Notebook: nanobody variants against Regulator of sigma D

Target, Regulator of sigma D (hydrothermal vent metagenome; possibly one domain of it): MTTDITAGTDRRGRSREKLATLVKTRSETLSLYTELVNQRPFEGDEVTNEALQEFCQALIDYAASAHFQLYRLISDKLERRNPVLEVADKVYPQIIHTTDMILRFNDKYDAVDLTNGGNETLSLLDADLSNLGETLAERIQLEDQVIGAMTGQMH
Starting nanobody, numbered sequentially along the chain: QVQLVESGGGSVQPGGSLRLSCVVSGYNIIIRLAGWFRQVPGKGLEWVSGILISKGIPYYADSVKGRFTISQDNAKNTVYLQMNSLKPEDTAMYYCAALIRDLDTGRAYIYWGKGTQVTVSS

Predicted structure:
Amino acid sequence: MTTDITAGTDRRGRSREKLATLVKTRSETLSLYTELVNQRPFEGDEVTNEALQEFCQALIDYAASAHFQLYRLISDKLERRNPVLEVADKVYPQIIHTTDMILRFNDKYDAVDLTNGGNETLSLLDADLSNLGETLAERIQLEDQVIGAMTGQMH
Amino acid sequence: QVQLVESGGGSVQPGGSLRLSCVVSGYNIIIRLAGWFRQVPGKGLEWVSGILISKGIPYYADSVKGRFTISQDNAKNTVYLQMNSLKPEDTAMYYCAALIRDLDTGRAYIYWGKGTQVTVSS
Repeated sequence: MTTDITAGTDRRGRSREKLATLVKTRSETLSLYTELVNQRPFEGDEVTNEALQEFCQALIDYAASAHFQLYRLISDKLERRNPVLEVADKVYPQIIHTTDMILRFNDKYDAVDLTNGGNETLSLLDADLSNLGETLAERIQLEDQVIGAMTGQMH
Repeated sequence: QVQLVESGGGSVQPGGSLRLSCVVSGYNIIIRLAGWFRQVPGKGLEWVSGILISKGIPYYADSVKGRFTISQDNAKNTVYLQMNSLKPEDTAMYYCAALIRDLDTGRAYIYWGKGTQVTVSS
């Protein structure tokens, strides 16, 4: 009794905590994305630059959290015939692609100073943020499929 | 093709130290993210530490922060995990994993090593 209750609660509690952290980090990143895109048209001012830097930091923290913590179950070596792993195997290549896209955006913009950029830099940012927004929307949909399988909800 | 090979595992007493290495081999690749995961038999995989290769920025799980240090030697395509102040709870099979872009295809993939055992017991 005590062992079963303790083991079940501990395992379920850790999974729920990790999912809550992922969802919270994702929500924070999307909020910062919205705050940044709401400054369109971009003028290369300090407010926009600070918003970009804050967004880039949140974006990489979200990507790292999801990559290292949520998707650790996706391995052809570690677990086989796990229902969560089967869903993850189906969508994981697409999730990996969105991770690479997020990292490419961060590589390009996390050290940029918009106050020193020209109009071309601001136009590139505008286009890249639109593409990133589509990438993030796709990623959320893919992540929700994995989260649904982990919680027993497939909706 | 791409291979990840871990080494440096072994048995130590509580309070001891070990240094794990993960050597990445492959042609025409860029390592984007690399990290360490661990698994106790019968339990799920636990993330331990990661590193953003382009910036050298480390990340740690709360359970190892302050005790473990991840680092890289990009000239050798190698990622290290220095494990200090080891506890019995750190006993596990340790796996290296990396997100690697293949420059020939332009696509990224996750690769895993086969693992190295770490045992901490008195």

All structures and binding effects described here are computed predictions; none has been measured in a laboratory.

1. The first variant carries two changes, Arg32 to Lys and Tyr109 to Arg. In the parent sequence, Arg32 in CDR1 forms salt bridges with the target's Asp100 and Asp107 and lies against its Leu103. Tyr109, in CDR3, only comes near the target's Ile96. With both changes applied, binding to the target is presumably strongly reduced. The model no longer settles on a reliable placement of the nanobody, so there are no new contacts to read. Lys32 keeps the positive charge, while Arg109 adds a new one, but the pair cannot be separated here. The parent sequence stays as it is.

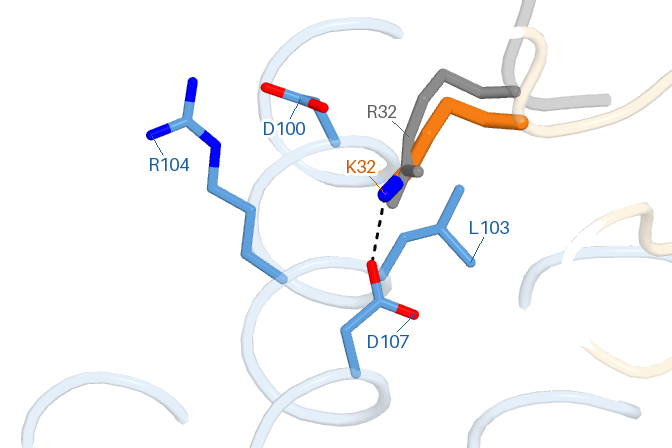
Close-up of Arg32 to Lys, with the old side chain in gray, the new one in orange and the target's Asp100, Leu103, Arg104 and Asp107 in blue. Here and below, any dashes link polar atoms that lie close in one sampled model; the text follows the consensus of the predictions, so the two can differ.

2. Here Leu33 to Ile and Ile110 to Gln are examined together. Leu33, in CDR1, packs against the target's His67, Phe68 and Leu103. Ile110, in CDR3, packs against His67, Tyr92 and Ile96. Binding to the target is predicted to be enhanced by the pair. Ile33 keeps all three of its predecessor's contacts, whereas Gln110 sits more loosely beside the same three target residues. Elsewhere, the binder's Trp47 now reaches Arg72, Leu52 reaches Ala64 and Arg101 packs on Asp100, while Phe37 loses Arg72. A polar side chain may suit the mixed surroundings of His67 and Tyr92, but the gain belongs to the pair. Both changes enter the parent sequence.

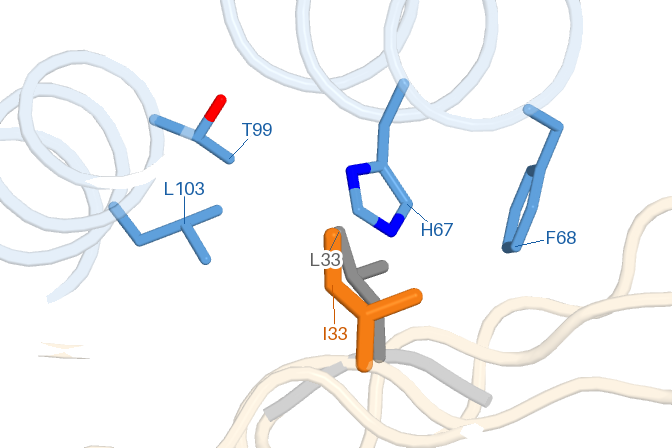
Close-up of Leu33 to Ile, with the target's His67, Phe68, Thr99 and Leu103.

3. The next variant combines Arg32 to Lys with Ile33 to Leu, both in CDR1. Arg32 bridges the target's Asp100 and Asp107 and packs on Leu103; Ile33 rests on His67, Phe68 and Leu103. This pair of changes is predicted to be binding-neutral. Lys32 holds on to Asp107 and Leu103 but gives up the salt bridge to Asp100. Leu33 touches the same three residues as Ile33, and the binder's Leu52 loses Ala64. The likely reason is that each swap preserves character, positive for positive and aliphatic for aliphatic, although small opposing effects could also cancel. The parent sequence keeps Arg32 and Ile33.

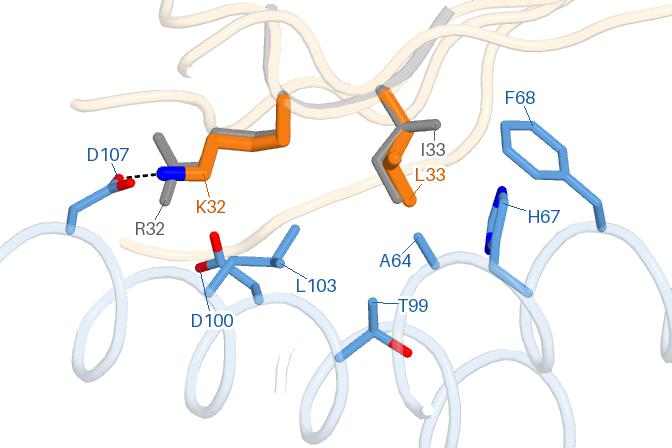
Close-up of Ile33 to Leu and Arg32 to Lys, with the target's Ala64, His67, Phe68, Thr99, Asp100, Leu103 and Asp107.

4. This variant carries Tyr59 to Trp and Leu99 to Asn. Tyr59, in CDR2, packs on the target's Ala64 and Phe68. Leu99, in CDR3, packs on His67, Ile96 and Thr99. With both applied, binding to the target is presumably much reduced. Trp59 retains both contacts of the tyrosine, but Asn99 is left only in the vicinity of the three residues that leucine packed against. The binder's Leu52 trades Ala64 for Leu103, and Ser54 loses its hydrogen bond to Asp107. A short polar side chain probably makes a poor partner for Ile96, which points toward position 99, though Trp59 is not cleared. Neither change is carried forward.

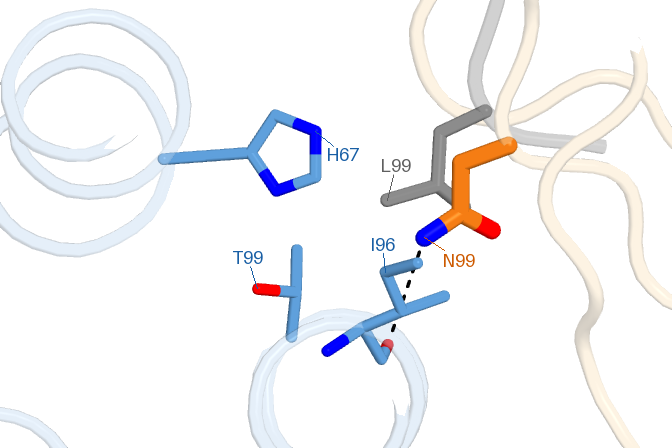
Close-up of Leu99 to Asn, with the target's His67, Ile96 and Thr99.

5. Here Gly106 to Asp is examined. Gly106 lies in CDR3, where its backbone hydrogen-bonds to the target's Arg104. Binding to the target is predicted to be enhanced by the change. Asp106 keeps that backbone hydrogen bond and adds a salt bridge to the same arginine. Glycine has no side chain to offer, so the new negative charge facing a positive one is the likely source of the gain, and as a single change it can take the credit. Asp106 joins the parent sequence.

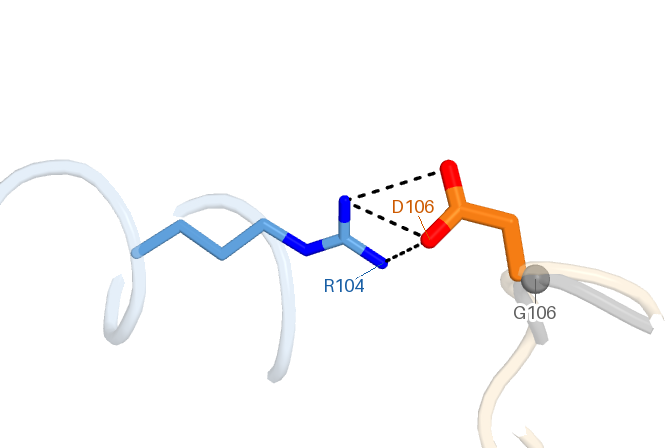
Close-up of Gly106 to Asp, with the target's Arg104.

6. Tyr109 to Ala is a change at the CDR3 position that sits near the target's Ile96 without packing firmly on it. The change is predicted to be binding-neutral. Ala109 stands in the same loose relation to Ile96. Removing the large aromatic side chain probably costs little because it has no firm contact to lose. The parent sequence keeps Tyr109.

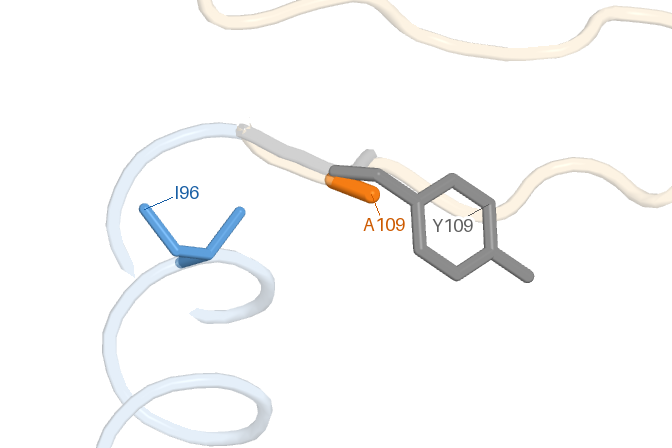
Close-up of Tyr109 to Ala, with the target's Ile96.

7. The change here is Leu52 to Asp, in CDR2. Leu52 packs on the target's Ile60 and Ala64. With Leu52 to Asp applied, binding to the target is presumably reduced. Asp52 still touches Ile60 but no longer Ala64, and the binder's Tyr59 loses Phe68. Gln110 picks up a hydrogen bond to His67, which evidently does not make up the difference in the prediction. A negative charge is likely a bad match for the nonpolar side chains of Ile60 and Ala64. The parent sequence keeps Leu52.

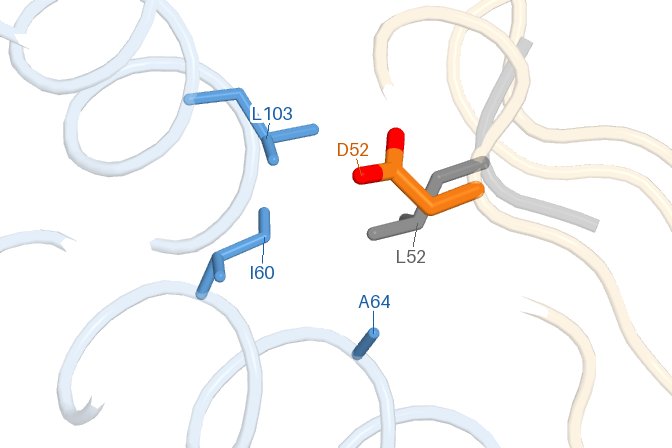
Close-up of Leu52 to Asp, with the target's Ile60, Ala64 and Leu103.

8. Here Leu52 to Val and Leu99 to Met are examined together. Leu52 packs on the target's Ile60 and Ala64, and Leu99 on His67, Ile96 and Thr99. Binding to the target is predicted to be enhanced by the pair. Val52 keeps Ile60 and lets go of Ala64. Met99 keeps all of leucine's contacts and adds Asp100. Around them, the binder's Tyr59 gains a hydrogen bond to Asp61 and Phe37 packs on Arg72, while Leu45 loses Ser75 and Trp47 loses Arg72. The longer methionine may simply cover more of the surface, but the two changes are not tested apart. Both enter the parent sequence.

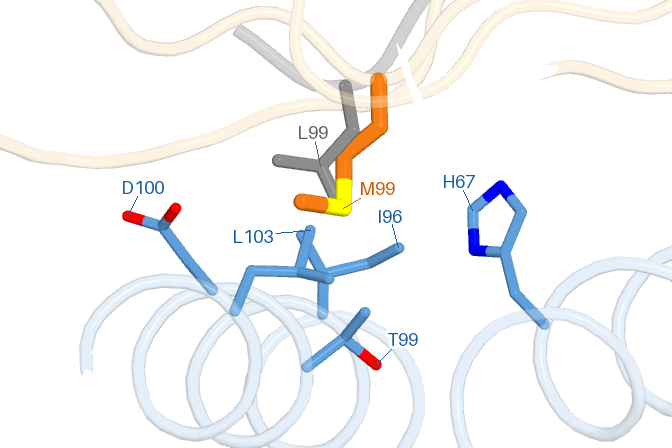
Close-up of Leu99 to Met, with the target's His67, Ile96, Thr99, Asp100 and Leu103.

9. Ala34 to Lys places a long, charged side chain in CDR1, where Ala34 sits close to the target's Phe68 without packing on it. The change is predicted to be a loss for binding. Lys34 is likewise only near Phe68, so the contacts do not explain the result. The added bulk and charge may be unwelcome where a small nonpolar residue stood. The parent sequence keeps Ala34.

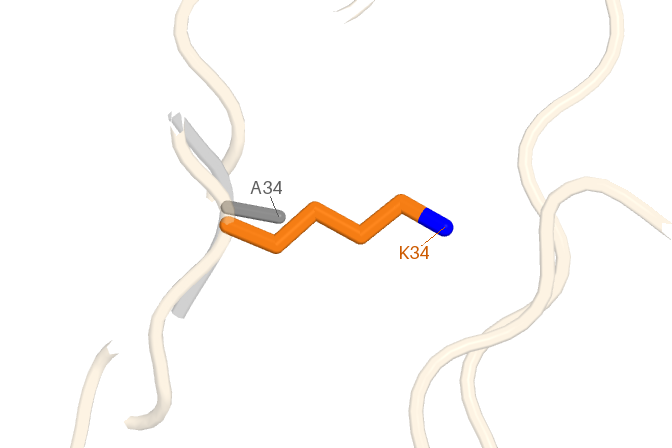
Close-up of Ala34 to Lys; no target residue is close enough to be drawn.

10. Two CDR2 changes come together in this variant, Gly50 to Lys and Ser54 to Gly. Gly50 lies near the target's Phe68, and Ser54 hydrogen-bonds to Asp107. With both applied, binding to the target is presumably strongly reduced. No dependable pose emerges, so new contacts cannot be described. Gly54 has no side chain with which to replace serine's hydrogen bond, and Lys50 brings size and charge toward Phe68; either could contribute, and nothing here separates them. The parent sequence keeps Gly50 and Ser54.

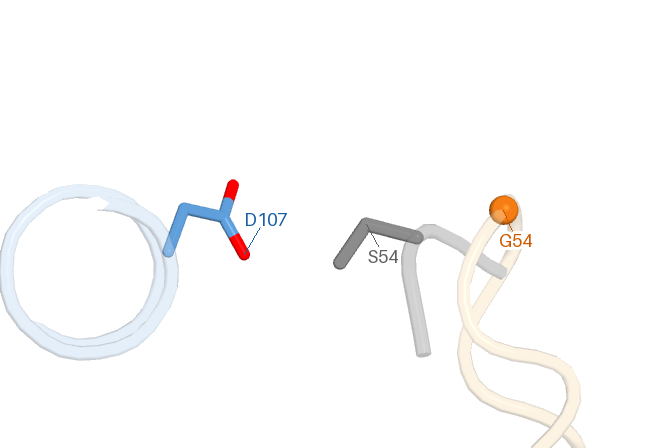
Close-up of Ser54 to Gly, with the variant laid onto the earlier design's pose and the target's Asp107 shown.

11. Here Ile57 to Tyr is examined. Ile57, in CDR2, packs on the target's Ile60. Binding to the target is predicted to be unaffected by the change. Tyr57 packs on Ile60 as well. Its aromatic ring probably offers enough nonpolar surface to stand in for the isoleucine. The parent sequence keeps Ile57.

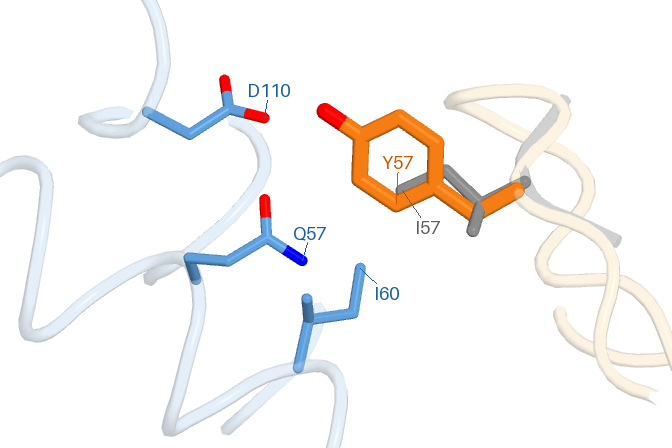
Close-up of Ile57 to Tyr, with the target's Gln57, Ile60 and Asp110.

12. The paired changes here are Met99 to Gln and Tyr109 to Leu, both in CDR3. Met99 packs on the target's His67, Ile96, Thr99 and Asp100, while Tyr109 only approaches Ile96. The pair is predicted to be a loss for binding. Gln99 keeps His67, Ile96 and Thr99 and gains a side-chain hydrogen bond to the backbone of Ile96, but it loses Asp100. Leu109 remains loosely near Ile96, and the binder's Ile33 exchanges Leu103 for Ala64. Glutamine's polarity may fit this largely nonpolar spot less well than methionine. Alanine was tolerated at 109, which shifts suspicion toward 99 without proving it. The parent sequence keeps Met99 and Tyr109.

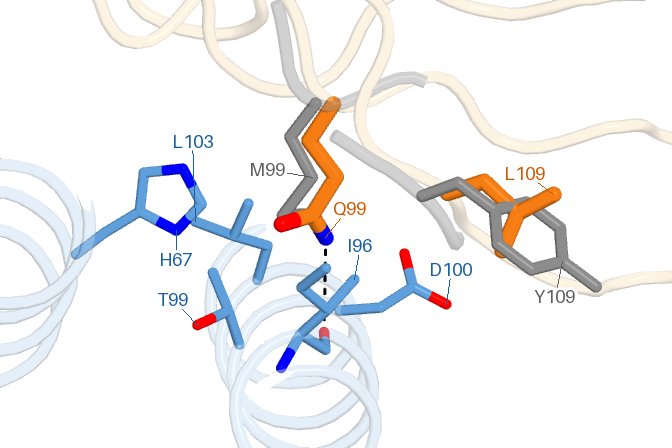
Close-up of Met99 to Gln and Tyr109 to Leu, with the target's His67, Ile96, Thr99, Asp100 and Leu103.

13. This variant has one change, Ile33 to His, in CDR1. Ile33 packs on the target's His67, Phe68 and Leu103. With Ile33 to His applied, binding to the target is presumably greatly reduced. His33 hovers near His67 and Phe68 without packing on them and loses Leu103 altogether; the binder's Met99 also loses His67. A polar ring is likely a poor substitute for an aliphatic side chain against Phe68 and Leu103. The parent sequence keeps Ile33.

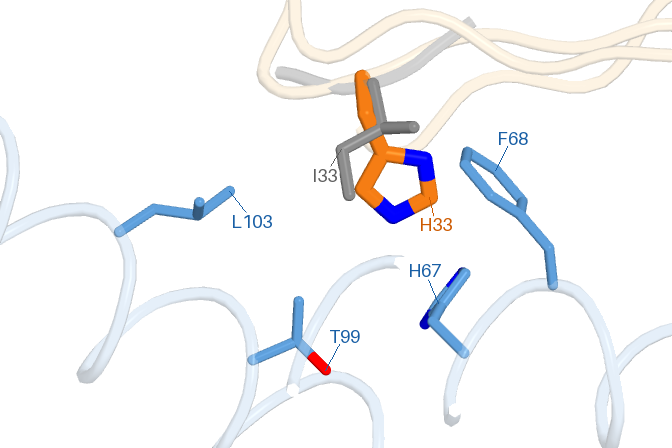
Close-up of Ile33 to His, with the target's His67, Phe68, Thr99 and Leu103.

14. Here Arg101 to Lys and Ala108 to Val are examined, both in CDR3. Arg101 forms a salt bridge with the target's Asp100 and packs on Arg104, whose like charge is close by. Ala108 packs on Asp100. Binding to the target is predicted to be unaffected by the pair. Lys101 keeps the salt bridge and the nearby like charge, but packs on Asp100 instead of Arg104. Val108 still touches Asp100 and adds Ile96. Preserving the positive charge at 101 probably matters most here, though the two changes could also offset each other. The parent sequence keeps Arg101 and Ala108.

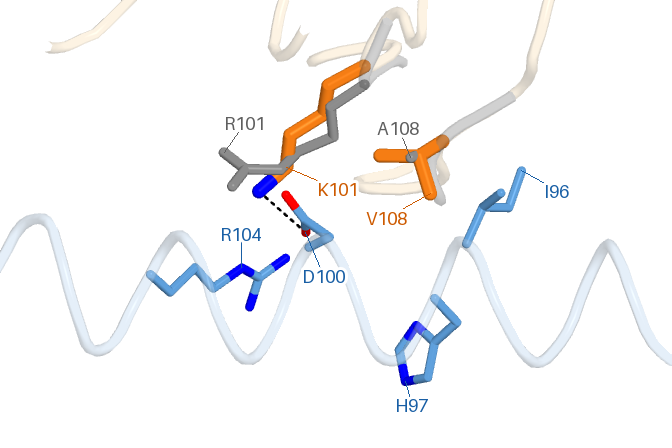
Close-up of Arg101 to Lys and Ala108 to Val, with the target's Ile96, His97, Asp100 and Arg104.

15. Ile57 to Glu returns to the CDR2 residue that packs on the target's Ile60. The change is predicted to be binding-neutral. Glu57 gives up Ile60, forms a hydrogen bond to the target's Gln57 and comes near the like charge of its Asp61. The new hydrogen bond may roughly balance the lost packing and the repulsion. The parent sequence keeps Ile57.

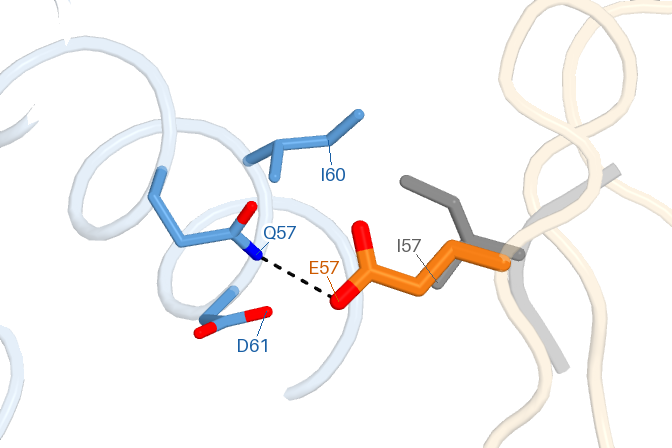
Close-up of Ile57 to Glu, with the target's Gln57, Ile60 and Asp61.

The best design overall is therefore the parent sequence as it has stood since Val52 and Met99 came in. It differs from the start by Leu33 to Ile, Leu52 to Val, Leu99 to Met, Gly106 to Asp and Ile110 to Gln, and its predicted binding is far better than the starting nanobody's.

Final nanobody: QVQLVESGGGSVQPGGSLRLSCVVSGYNIIIRIAGWFRQVPGKGLEWVSGIVISKGIPYYADSVKGRFTISQDNAKNTVYLQMNSLKPEDTAMYYCAAMIRDLDTDRAYQYWGKGTQVTVSS

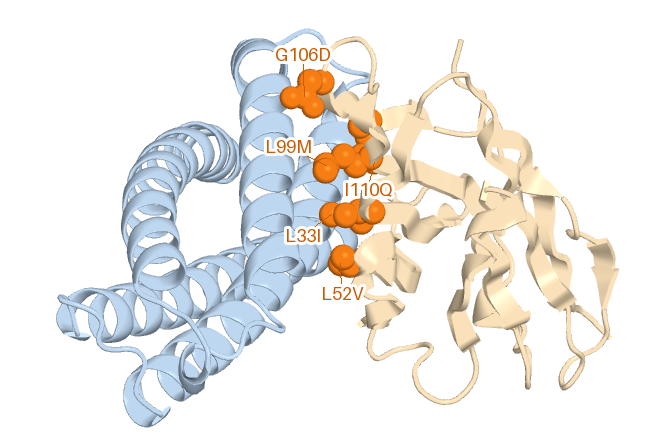
The whole final complex, with the target in pale blue, the binder in pale orange and the side chains that differ from the start as orange spheres.

What the predictions favor against this target is a nonpolar center ringed by matched charges. At the center, binder position 33 wants an aliphatic side chain: isoleucine and leucine both serve against His67, Phe68 and Leu103, and histidine does not. Position 99 appears to want a nonpolar side chain, with methionine in the best design; asparagine and glutamine both accompany losses, though always alongside a second change. Position 52 should stay aliphatic beside Ile60, and aspartate is best avoided.

Around that center, positive charge is favored at 32 and 101, facing the target's Asp100 and Asp107, and lysine seems an acceptable stand-in for arginine at either. Lys55, never varied, pairs with Asp110. A negative charge at 106 is the clearest single gain, answering Arg104. Glutamine at 110 is favored only as part of a pair. Ser54 is worth keeping for its hydrogen bond to Asp107, although its loss was never tested alone.

Position 57 is forgiving, accepting isoleucine, tyrosine or glutamate, and 109 tolerates alanine. The predictions advise against lysine at 34, and suggest caution with lysine at 50 and arginine at 109, each seen only in a failing pair.